Mutating a nanobody against a bacterial RelE/ParE family toxin

The target was a bacterial type II toxin-antitoxin system RelE/ParE family toxin.

Target sequence: MFCIFTAQAETDLESIADYIALDNPARALSFVQEIRERCRHIAHAPRGYPLAPEYGEDIRKLPFGNYLILYTLQADDIVILHIPHSARDLPVHS

Starting nanobody, numbered sequentially along the chain: EVQLVESGGGTVQPGGSLRLSCEVSGTIFSIYLYGWDRQAPGKQRELVATILDNDNTIYADSVKGRFAISRDKDKNTVYLEMNNLKPEDTAVYYCDVLYIDSETGKYKRSWGQGTQVTVSS

The two are predicted to dock like this:
């Protein structure tokens, strides 16, 4: 069981890190690692987090701080799709 | 509406090769992954291969080293190169896509109608 990030999700992590690094470069690195660790823990209960039908069929959401981790299952693998800021329901990237 | 059109199936002898293609068209905002699934008579559909928008790939253990998934970004087309085919690979092969539908702004998954691959022994 692997946790795999899309190009969009990797871009999201970079944007989050860049934002935090303006004030705290060390925290930027630690926060991204915390997100990656939390995503790995999805494997303990892949279907244990709520479905998020507002984003589409078979999309699940996992809150983490001020962010939402949006993911889906591809067979036995977890695909991280997007990590928007949880204070807004951000539209999906164009 | 999104359409997926598979092609390239057929009948081959064991040890043979085939190349499947799937062209995706319709109301697509962006594509996040393509996949190939297969279903043999009397069996459940199973994942064969996946390719993500960063070209990362996933394969079922039964096809690793024999099958290769690839894509052409400019044509919204995914391919499956199948080598050293075995009778166990006989199935209907379906392509699928996970995308953002441009009409609804939501993630959606769609499947093609399938293409038959037969490996006669």
């Amino acid at each position: 069981m692997f946790c795999i990030f899309t190009a969009q999700a990797e871009t999201d992590l970079e944007s989050i890190a860049d934002y935090i690094a303006l004030d705290n470069p060390a925290r930027a690195l630690s926060f991204v690692q915390e997100i990656r660790e939390r995503c790995r823990h999805i494997a303990h209960a892949p279907r244990g987090y709520p479905l998020a039908p507002e984003y589409g069929e078979d999309i699940r959401k996992l809150p983490f701080g001020n962010y939402l981790i949006l993911y889906t299952l591809q067979a036995d693998d977890i695909v991280i799709l997007h990590i928007p800021h949880s204070a807004r329901d951000l539209p999906v990237h164009s | 509406e999104v359409q997926l059109v598979e092609s390239g199936g057929g009948t081959v002898q064991p040890g043979g090769s085939l190349r499947l293609s799937c062209e995706v068209s319709g109301t697509i905002f962006s594509i996040y992954l393509y996949g190939w699934d297969r279903q043999a008579p009397g069996k459940q559909r199973e994942l064969v291969a996946t390719i993500l928008d960063n070209d990362n790939t996933i394969y079922a253990d039964s096809v690793k080293g024999r099958f290769a998934i690839s894509r052409d970004k400019d044509k919204n087309t995914v391919y499956l190169e199948m080598n050293n085919l075995k009778p166990e690979d006989t199935a209907v092969y379906y392509c699928d896509v996970l995308y953002i539908d441009s009409e609804t702004g939501k993630y959606k998954r769609s499947w093609g109608q399938g293409t038959q691959v037969t490996v006669s022994s």

All structures and binding changes here were computed by a prediction model, and none was measured in the lab.

With T50H and D53Y made in CDR2, recognition of the target was predicted to deteriorate sharply. Thr50 had hydrogen-bonded to target Gln74, while Asp53 had rested against target Thr6 and Ala7 and bonded to the Ala7 backbone. The variant could not be placed reliably, perhaps because rings crowded sites that had held small polar groups. The starting design remained the template.

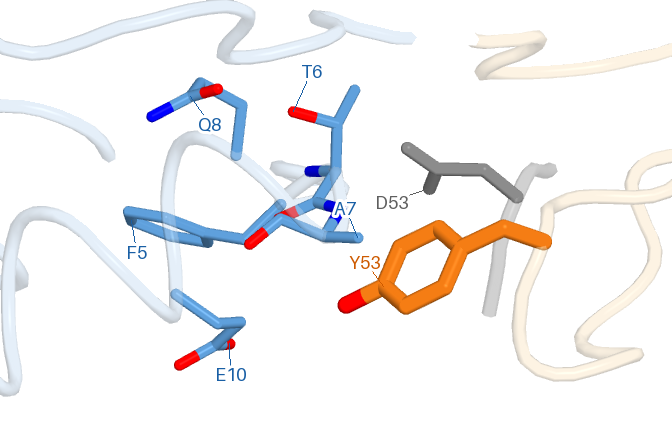
D53Y near target Thr6, Ala7 and Gln8, with the old side chain gray, the new one orange and target residues blue. The close-ups each come from a single predicted structure, whose polar contacts are dashed; a bond that most other predictions lack is treated as absent in the text.

F29D and Y32F were tried in CDR1; binding rose, per the model. Phe29 had touched His93 and Ser94 at the target's C-terminus, whereas Asp29 found no lasting partner. Phe32 kept the tyrosine's contact with target Gln8 and also reached Leu81. Losing the hydroxyl may have let the ring settle against that hydrophobic strand residue, though neither mutation was tested alone. This variant became the template.

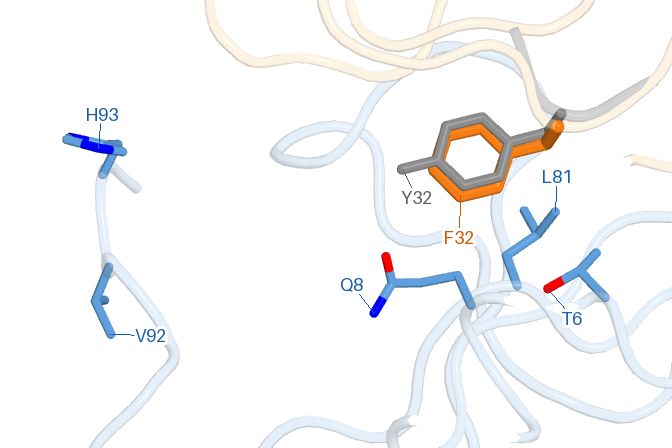
Y32F beside target Gln8 and Leu81.

Judged against the template, the L33Y and T50I variant had a much looser predicted hold. In CDR1, Tyr33 kept the leucine's contact with target Gln74, added a hydrogen bond to it and reached Val79. Ile50 still touched Gln74 but could not form the threonine's hydrogen bond. Binder Leu52 and Ile58 also slipped off target Thr6 and Asp77, respectively, suggesting that the larger pair displaced CDR2.

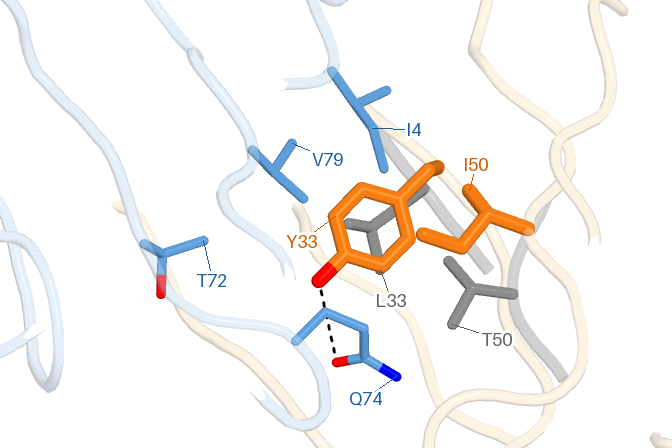
L33Y and T50I around target Gln74 and Val79.

Under Y107N and R109S in CDR3, computed affinity moved steeply downward. Tyr107 had lain against target Tyr55, Ile59 and Leu81, with a backbone-to-backbone hydrogen bond to Tyr55. Asn107 kept that bond and added others to the Tyr55 backbone and His82, but no longer reached Leu81. Ser109 lost the arginine's bond to target Gln74. The new polar contacts apparently could not make up for these losses.

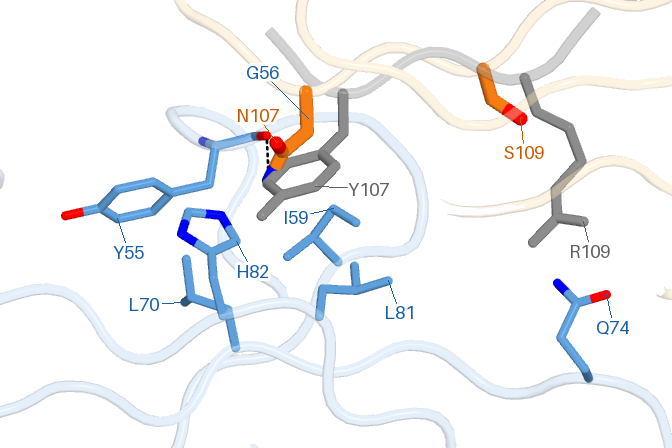
Y107N and R109S with target Tyr55, Gln74, Leu81 and His82.

Against the template, the T50Q and L52R variant lost heavily on predicted affinity, and no dependable complex emerged. In CDR2, Leu52 had covered target Ile4 and Thr6. Arginine would bring a charge to that partly hydrophobic surface, and glutamine might be too long to reproduce the bond from Thr50 to target Gln74.

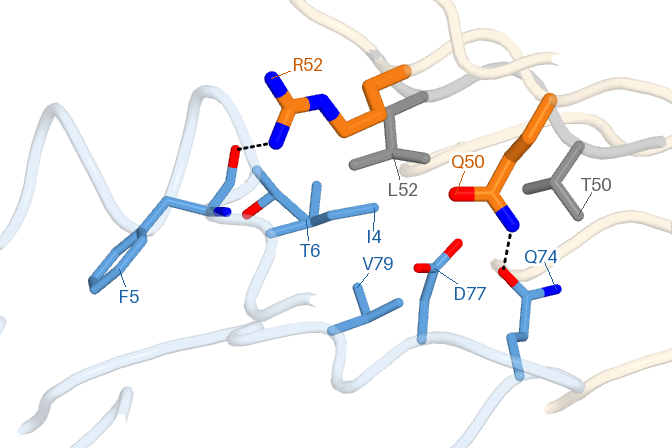
L52R and T50Q near target Ile4, Thr6 and Gln74.

Once L33F and Y107F were made, modelled recognition improved. Where Leu33 had touched only target Gln74, Phe33 spread across Thr72, Gln74 and Val79, a strand surface plausibly suited to a flat, nonpolar ring. Phe107 kept the tyrosine's contacts, so the hydroxyl seemed dispensable. Nearby, binder Leu52 reached target Val79, and binder Asp53 gained a bond to the target Gln8 backbone. Both mutations were carried into the template.

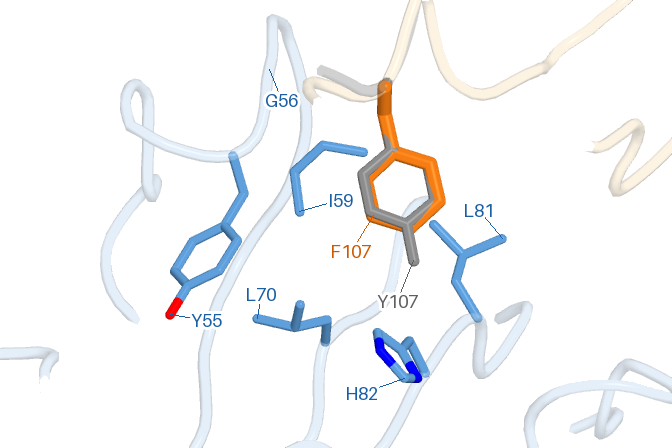
Y107F among target Tyr55, Ile59 and Leu81.

L52W and R109H were tried next; predicted binding dropped sharply, and the model could not settle on a binding mode. Leu52 had fitted against target Ile4, Thr6 and Val79, where tryptophan may have been too bulky. Histidine, being shorter than Arg109, might also have fallen short of target Gln74.

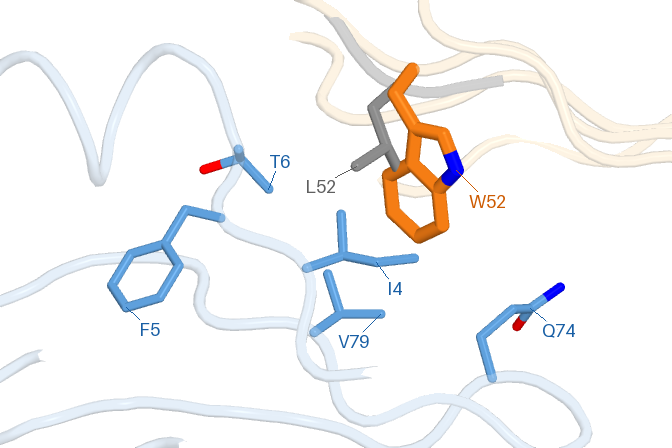
L52W near target Ile4, Thr6 and Val79.

Compared with the template, the N54R and I58V variant had a looser modelled hold. In CDR2, Arg54 formed a salt bridge with target Glu10 and lay along Thr6 and Ala7, but gave up the asparagine's hydrogen bond to the Phe5 backbone. The shorter Val58 only grazed target Ile4 and Asp77, which isoleucine had contacted properly. The added charge pair evidently did not outweigh what was lost.

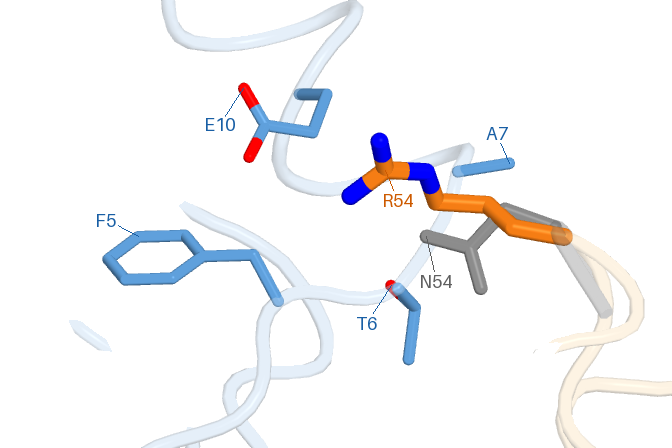
N54R with target Phe5, Thr6, Ala7 and Glu10.

With L52G and L98I, predicted affinity fell a long way, and the complex was too uncertain to interpret. Glycine removed the side chain covering target Ile4, Thr6 and Val79, and probably made CDR2 more flexible. In CDR3, isoleucine changed the branching of a residue that had touched target Leu81, but its share of the loss was unknown.

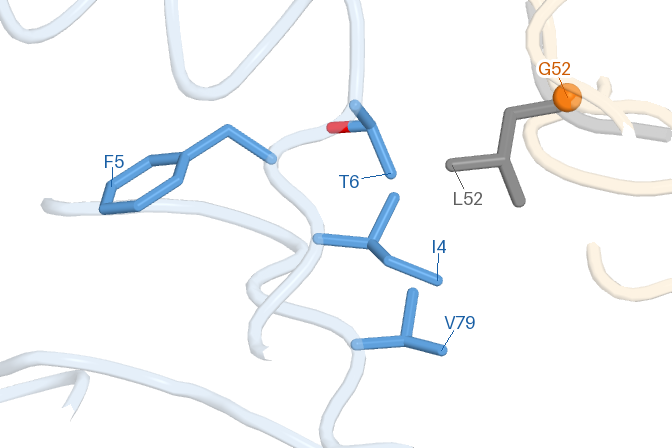
L52G beside target Ile4, Thr6 and Val79.

The L52N and L98P variant lost to the template by a wide margin on computed affinity, again without a trustworthy placement. Asparagine is close to leucine in size, but its amide would be a poor partner for target Ile4 and Val79. Proline shortened the side chain facing target Leu81 and constrained the backbone. Either could have been responsible.

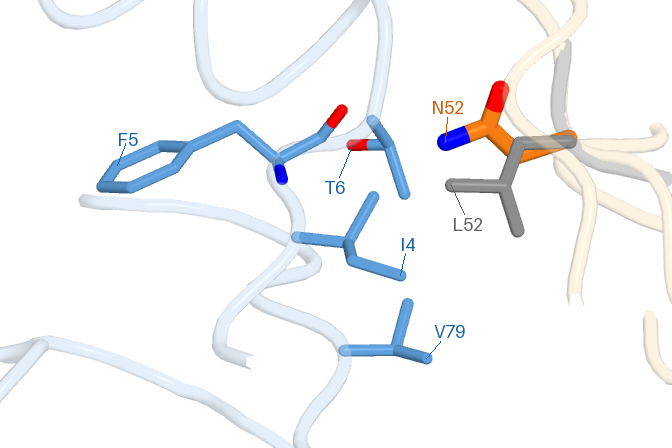
L52N near target Ile4 and Val79, with the variant laid onto the template's pose.

When F107L and R109F were made, predicted recognition deteriorated greatly, leaving no reliable complex. Leucine kept position 107 hydrophobic, but may have lacked the reach or shape to span target Tyr55, Ile59 and Leu81. Phe109 had no polar group to replace the arginine's hydrogen bond to target Gln74.

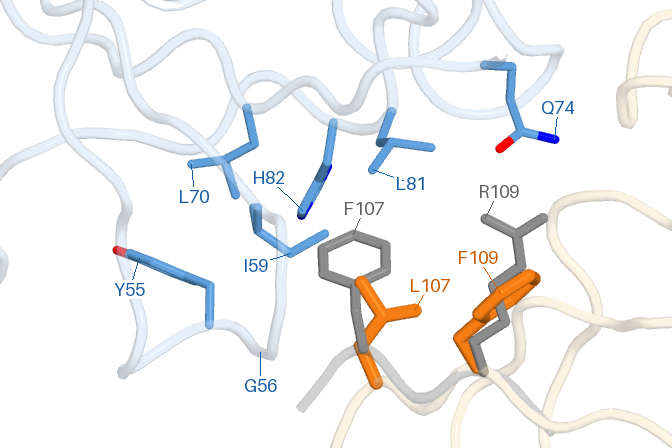
F107L and R109F near target Tyr55, Ile59, Gln74 and Leu81, with the variant laid onto the template's pose.

F33H and D53W were then tried; binding dropped steeply, per the model, which found no convincing arrangement. Histidine offered a smaller, more polar ring to the patch of target Thr72, Gln74 and Val79. Tryptophan replaced a compact aspartate bonded to the backbone of target Ala7 and Gln8. Such exposed backbone at the start of a helix often favors a small hydrogen-bond acceptor.

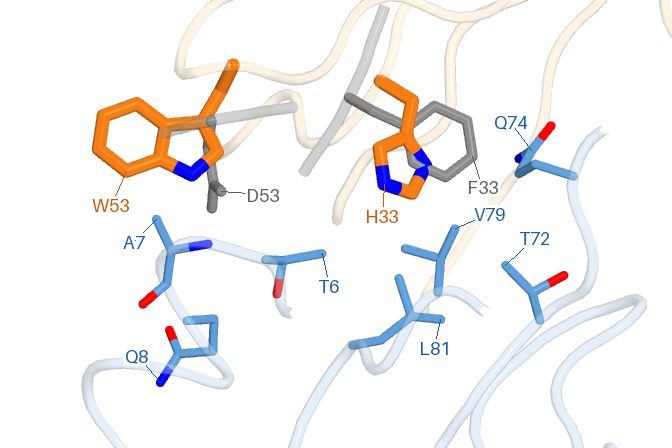
D53W and F33H near target Ala7, Gln8, Thr72, Gln74 and Val79.

Judged against the template, the F107S and R109I variant had a far looser computed hold, and its position on the target was unresolved. Serine would leave most of the hydrophobic surface of target Tyr55, Ile59 and Leu81 uncovered. Isoleucine could not take over the bond from Arg109 to target Gln74.

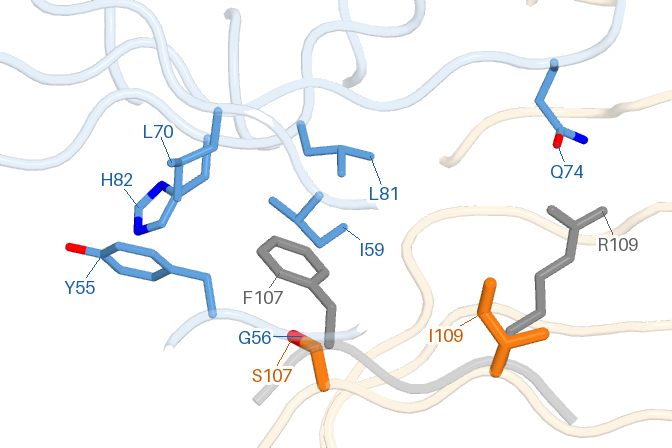
F107S and R109I near target Tyr55, Ile59, Gln74 and Leu81, with the variant laid onto the template's pose.

Under F33Y and I58V, modelled affinity moved downward. Tyr33 hydrogen-bonded to target Gln74 but lost the phenylalanine's contacts with Thr72 and Val79. Val58 kept target Asp77 and lost Ile4. As in the earlier variant with Tyr33, the new bond came with lost packing, suggesting that close nonpolar coverage mattered more here.

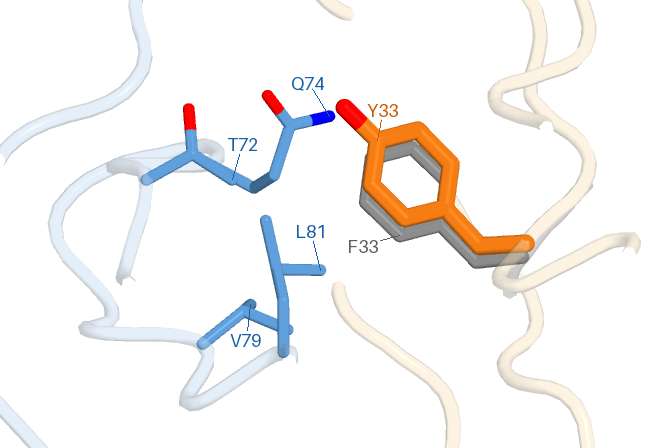
F33Y with target Thr72, Gln74 and Val79.

Against the template, the D53S and F107W variant lost heavily on predicted affinity. Ser53 kept the bond to the target Ala7 backbone but lost the one to Gln8, along with the aspartate's packing. Trp107 extended to target Leu70 and His82, yet the backbone bond to Tyr55 disappeared. Binder Phe33 left target Val79, and framework Asp61 came close to the like-charged target Asp76. The large ring may have shifted the whole binder.

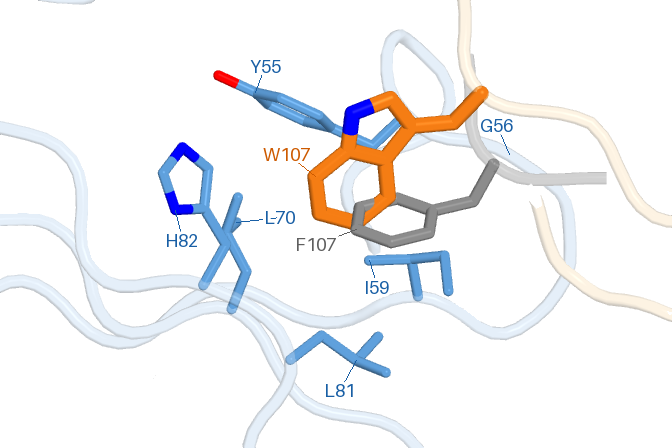
F107W among target Tyr55, Ile59, Leu70, Leu81 and His82.

With L98P and F107M in place, predicted recognition improved. Met107 also lacked the backbone bond to target Tyr55, but touched Tyr55, Ile59, Leu81 and now Leu70, its flexible chain perhaps following the pocket better than a ring. Pro98 only brushed target Leu81, while binder Phe33 moved onto it. Binder Phe32 reached target His82 and Arg109 bonded to the target Glu57 backbone, although Leu52 drew away from target Ile4 and Val79. The pair became part of the template, so Pro98 was tolerable here despite its earlier result with L52N.

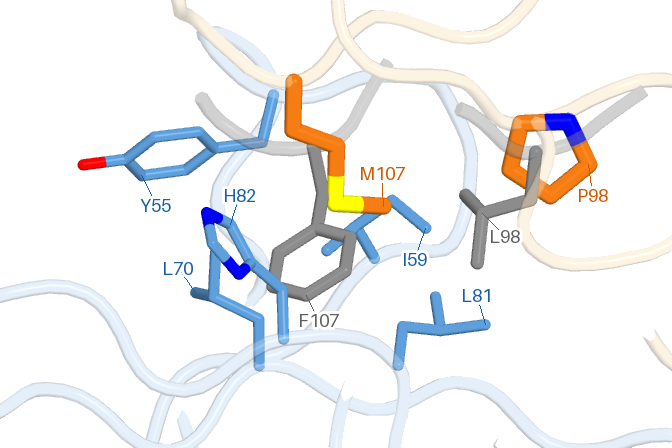
F107M and L98P near target Tyr55, Ile59, Leu70 and Leu81, with the old binder laid onto the new pose.

S30F and I58L were tried on this template; computed binding dropped. In CDR1, Phe30 made fuller contact with target Gln8 than serine had. Leu58 settled on target Ile4, replacing the isoleucine's light touches across Ile4, Gln74, Ala75, Asp77 and Val79. Binder Asn54 lost its bond to the target Phe5 backbone, which may have cost more than the added packing returned.

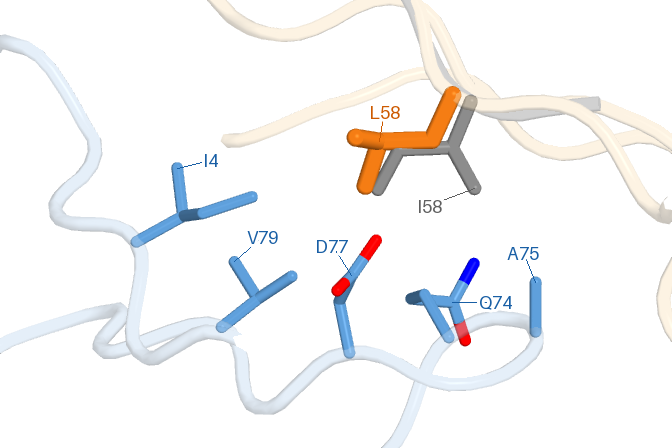
I58L near target Ile4, Asp77 and Val79.

Set against the template, the F32L and M107Y variant had a much looser predicted hold and no dependable binding mode. Leucine removed the ring that had spanned target Gln8, Leu81 and His82. Tyrosine had been accommodated at position 107 in the starting design, so either it no longer suited the rearranged contacts around target Leu70 and Leu81, or the loss of Phe32 dominated.

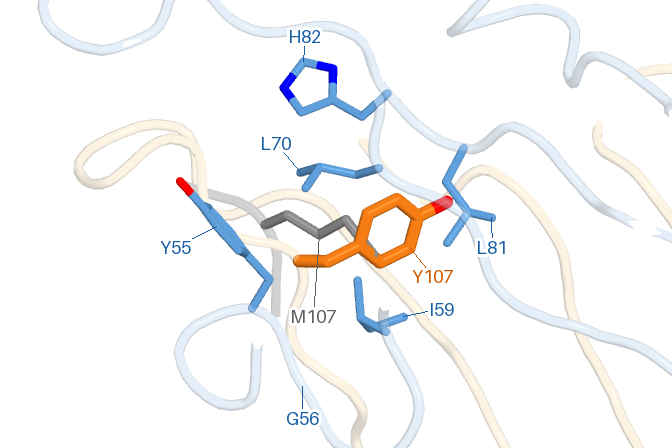
M107Y near target Tyr55, Leu70 and Leu81, with the variant laid onto the template's pose.

Under F32Y and T50R, computed affinity moved far downward. Tyr32 kept target Gln8 and Leu81 but lost His82. Arg50 still hydrogen-bonded to target Gln74, so that bond alone was not enough. Binder Phe33 and Arg109 both lost target Thr72, and binder Asp61 again approached target Asp76, possibly because the long arginine forced the binder to shift.

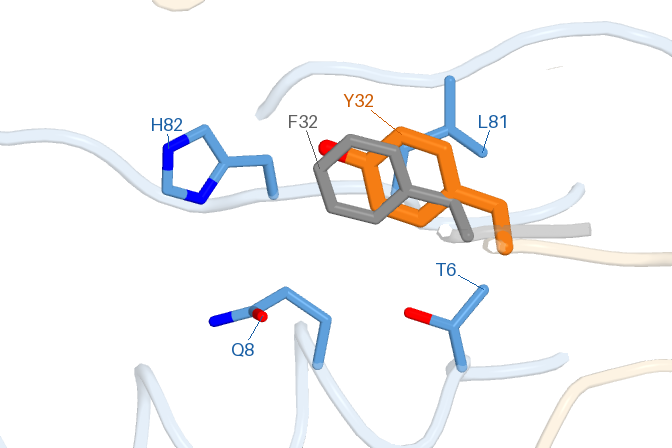
F32Y beside target Gln8, Leu81 and His82.

The best design was the template carrying F29D, Y32F, L33F, L98P and Y107M, the last reached through phenylalanine. It was predicted to bind far better than the start, with a confidently modelled interface.

Final sequence: EVQLVESGGGTVQPGGSLRLSCEVSGTIDSIFFYGWDRQAPGKQRELVATILDNDNTIYADSVKGRFAISRDKDKNTVYLEMNNLKPEDTAVYYCDVPYIDSETGKMKRSWGQGTQVTVSS

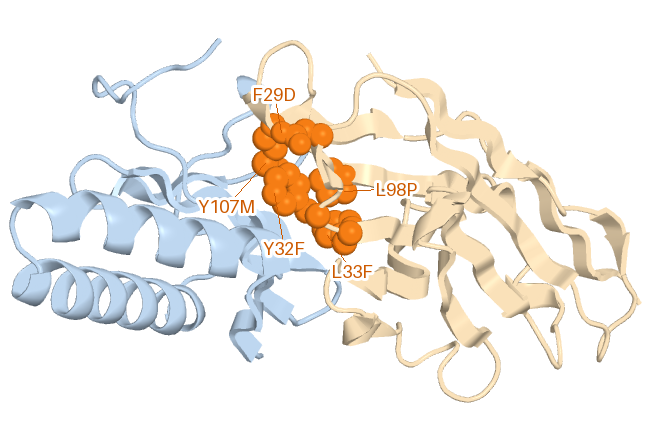
The final complex, with the target pale blue, the binder pale orange and side chains that differ from the start as orange spheres.

Overall, the predictions favored nonpolar coverage of the target's strands and the pocket beside them, though mutations always came in pairs and individual credit remained an inference. Phenylalanine suited binder position 32, against target Gln8, Leu81 and His82, and position 33, against Thr72, Gln74, Val79 and Leu81. At 107, methionine, or earlier phenylalanine, suited the pocket lined by target Tyr55, Ile59, Leu70 and Leu81. Hydrophobicity alone was not sufficient there, since the leucine and tryptophan variants fared poorly.

Around that core, the predictions favored keeping the original polar residues: Thr50 for target Gln74, Asp53 and Asn54 for the target backbone at Phe5, Ala7 and Gln8, and Arg109, which ended up bonded to target Thr72 and the Glu57 backbone. In the final model, framework Arg45 also formed a salt bridge with target Glu57, and framework Leu47 lay against target Gln74 and Ala75. Leu52 and Ile58 were best left alone, although their faint final contacts did not explain why. The changes to avoid were bulk at 50 and 53, polar rings at 33, small polar residues at 107, and new hydrogen bonds or salt bridges gained at the expense of existing packing and backbone bonds.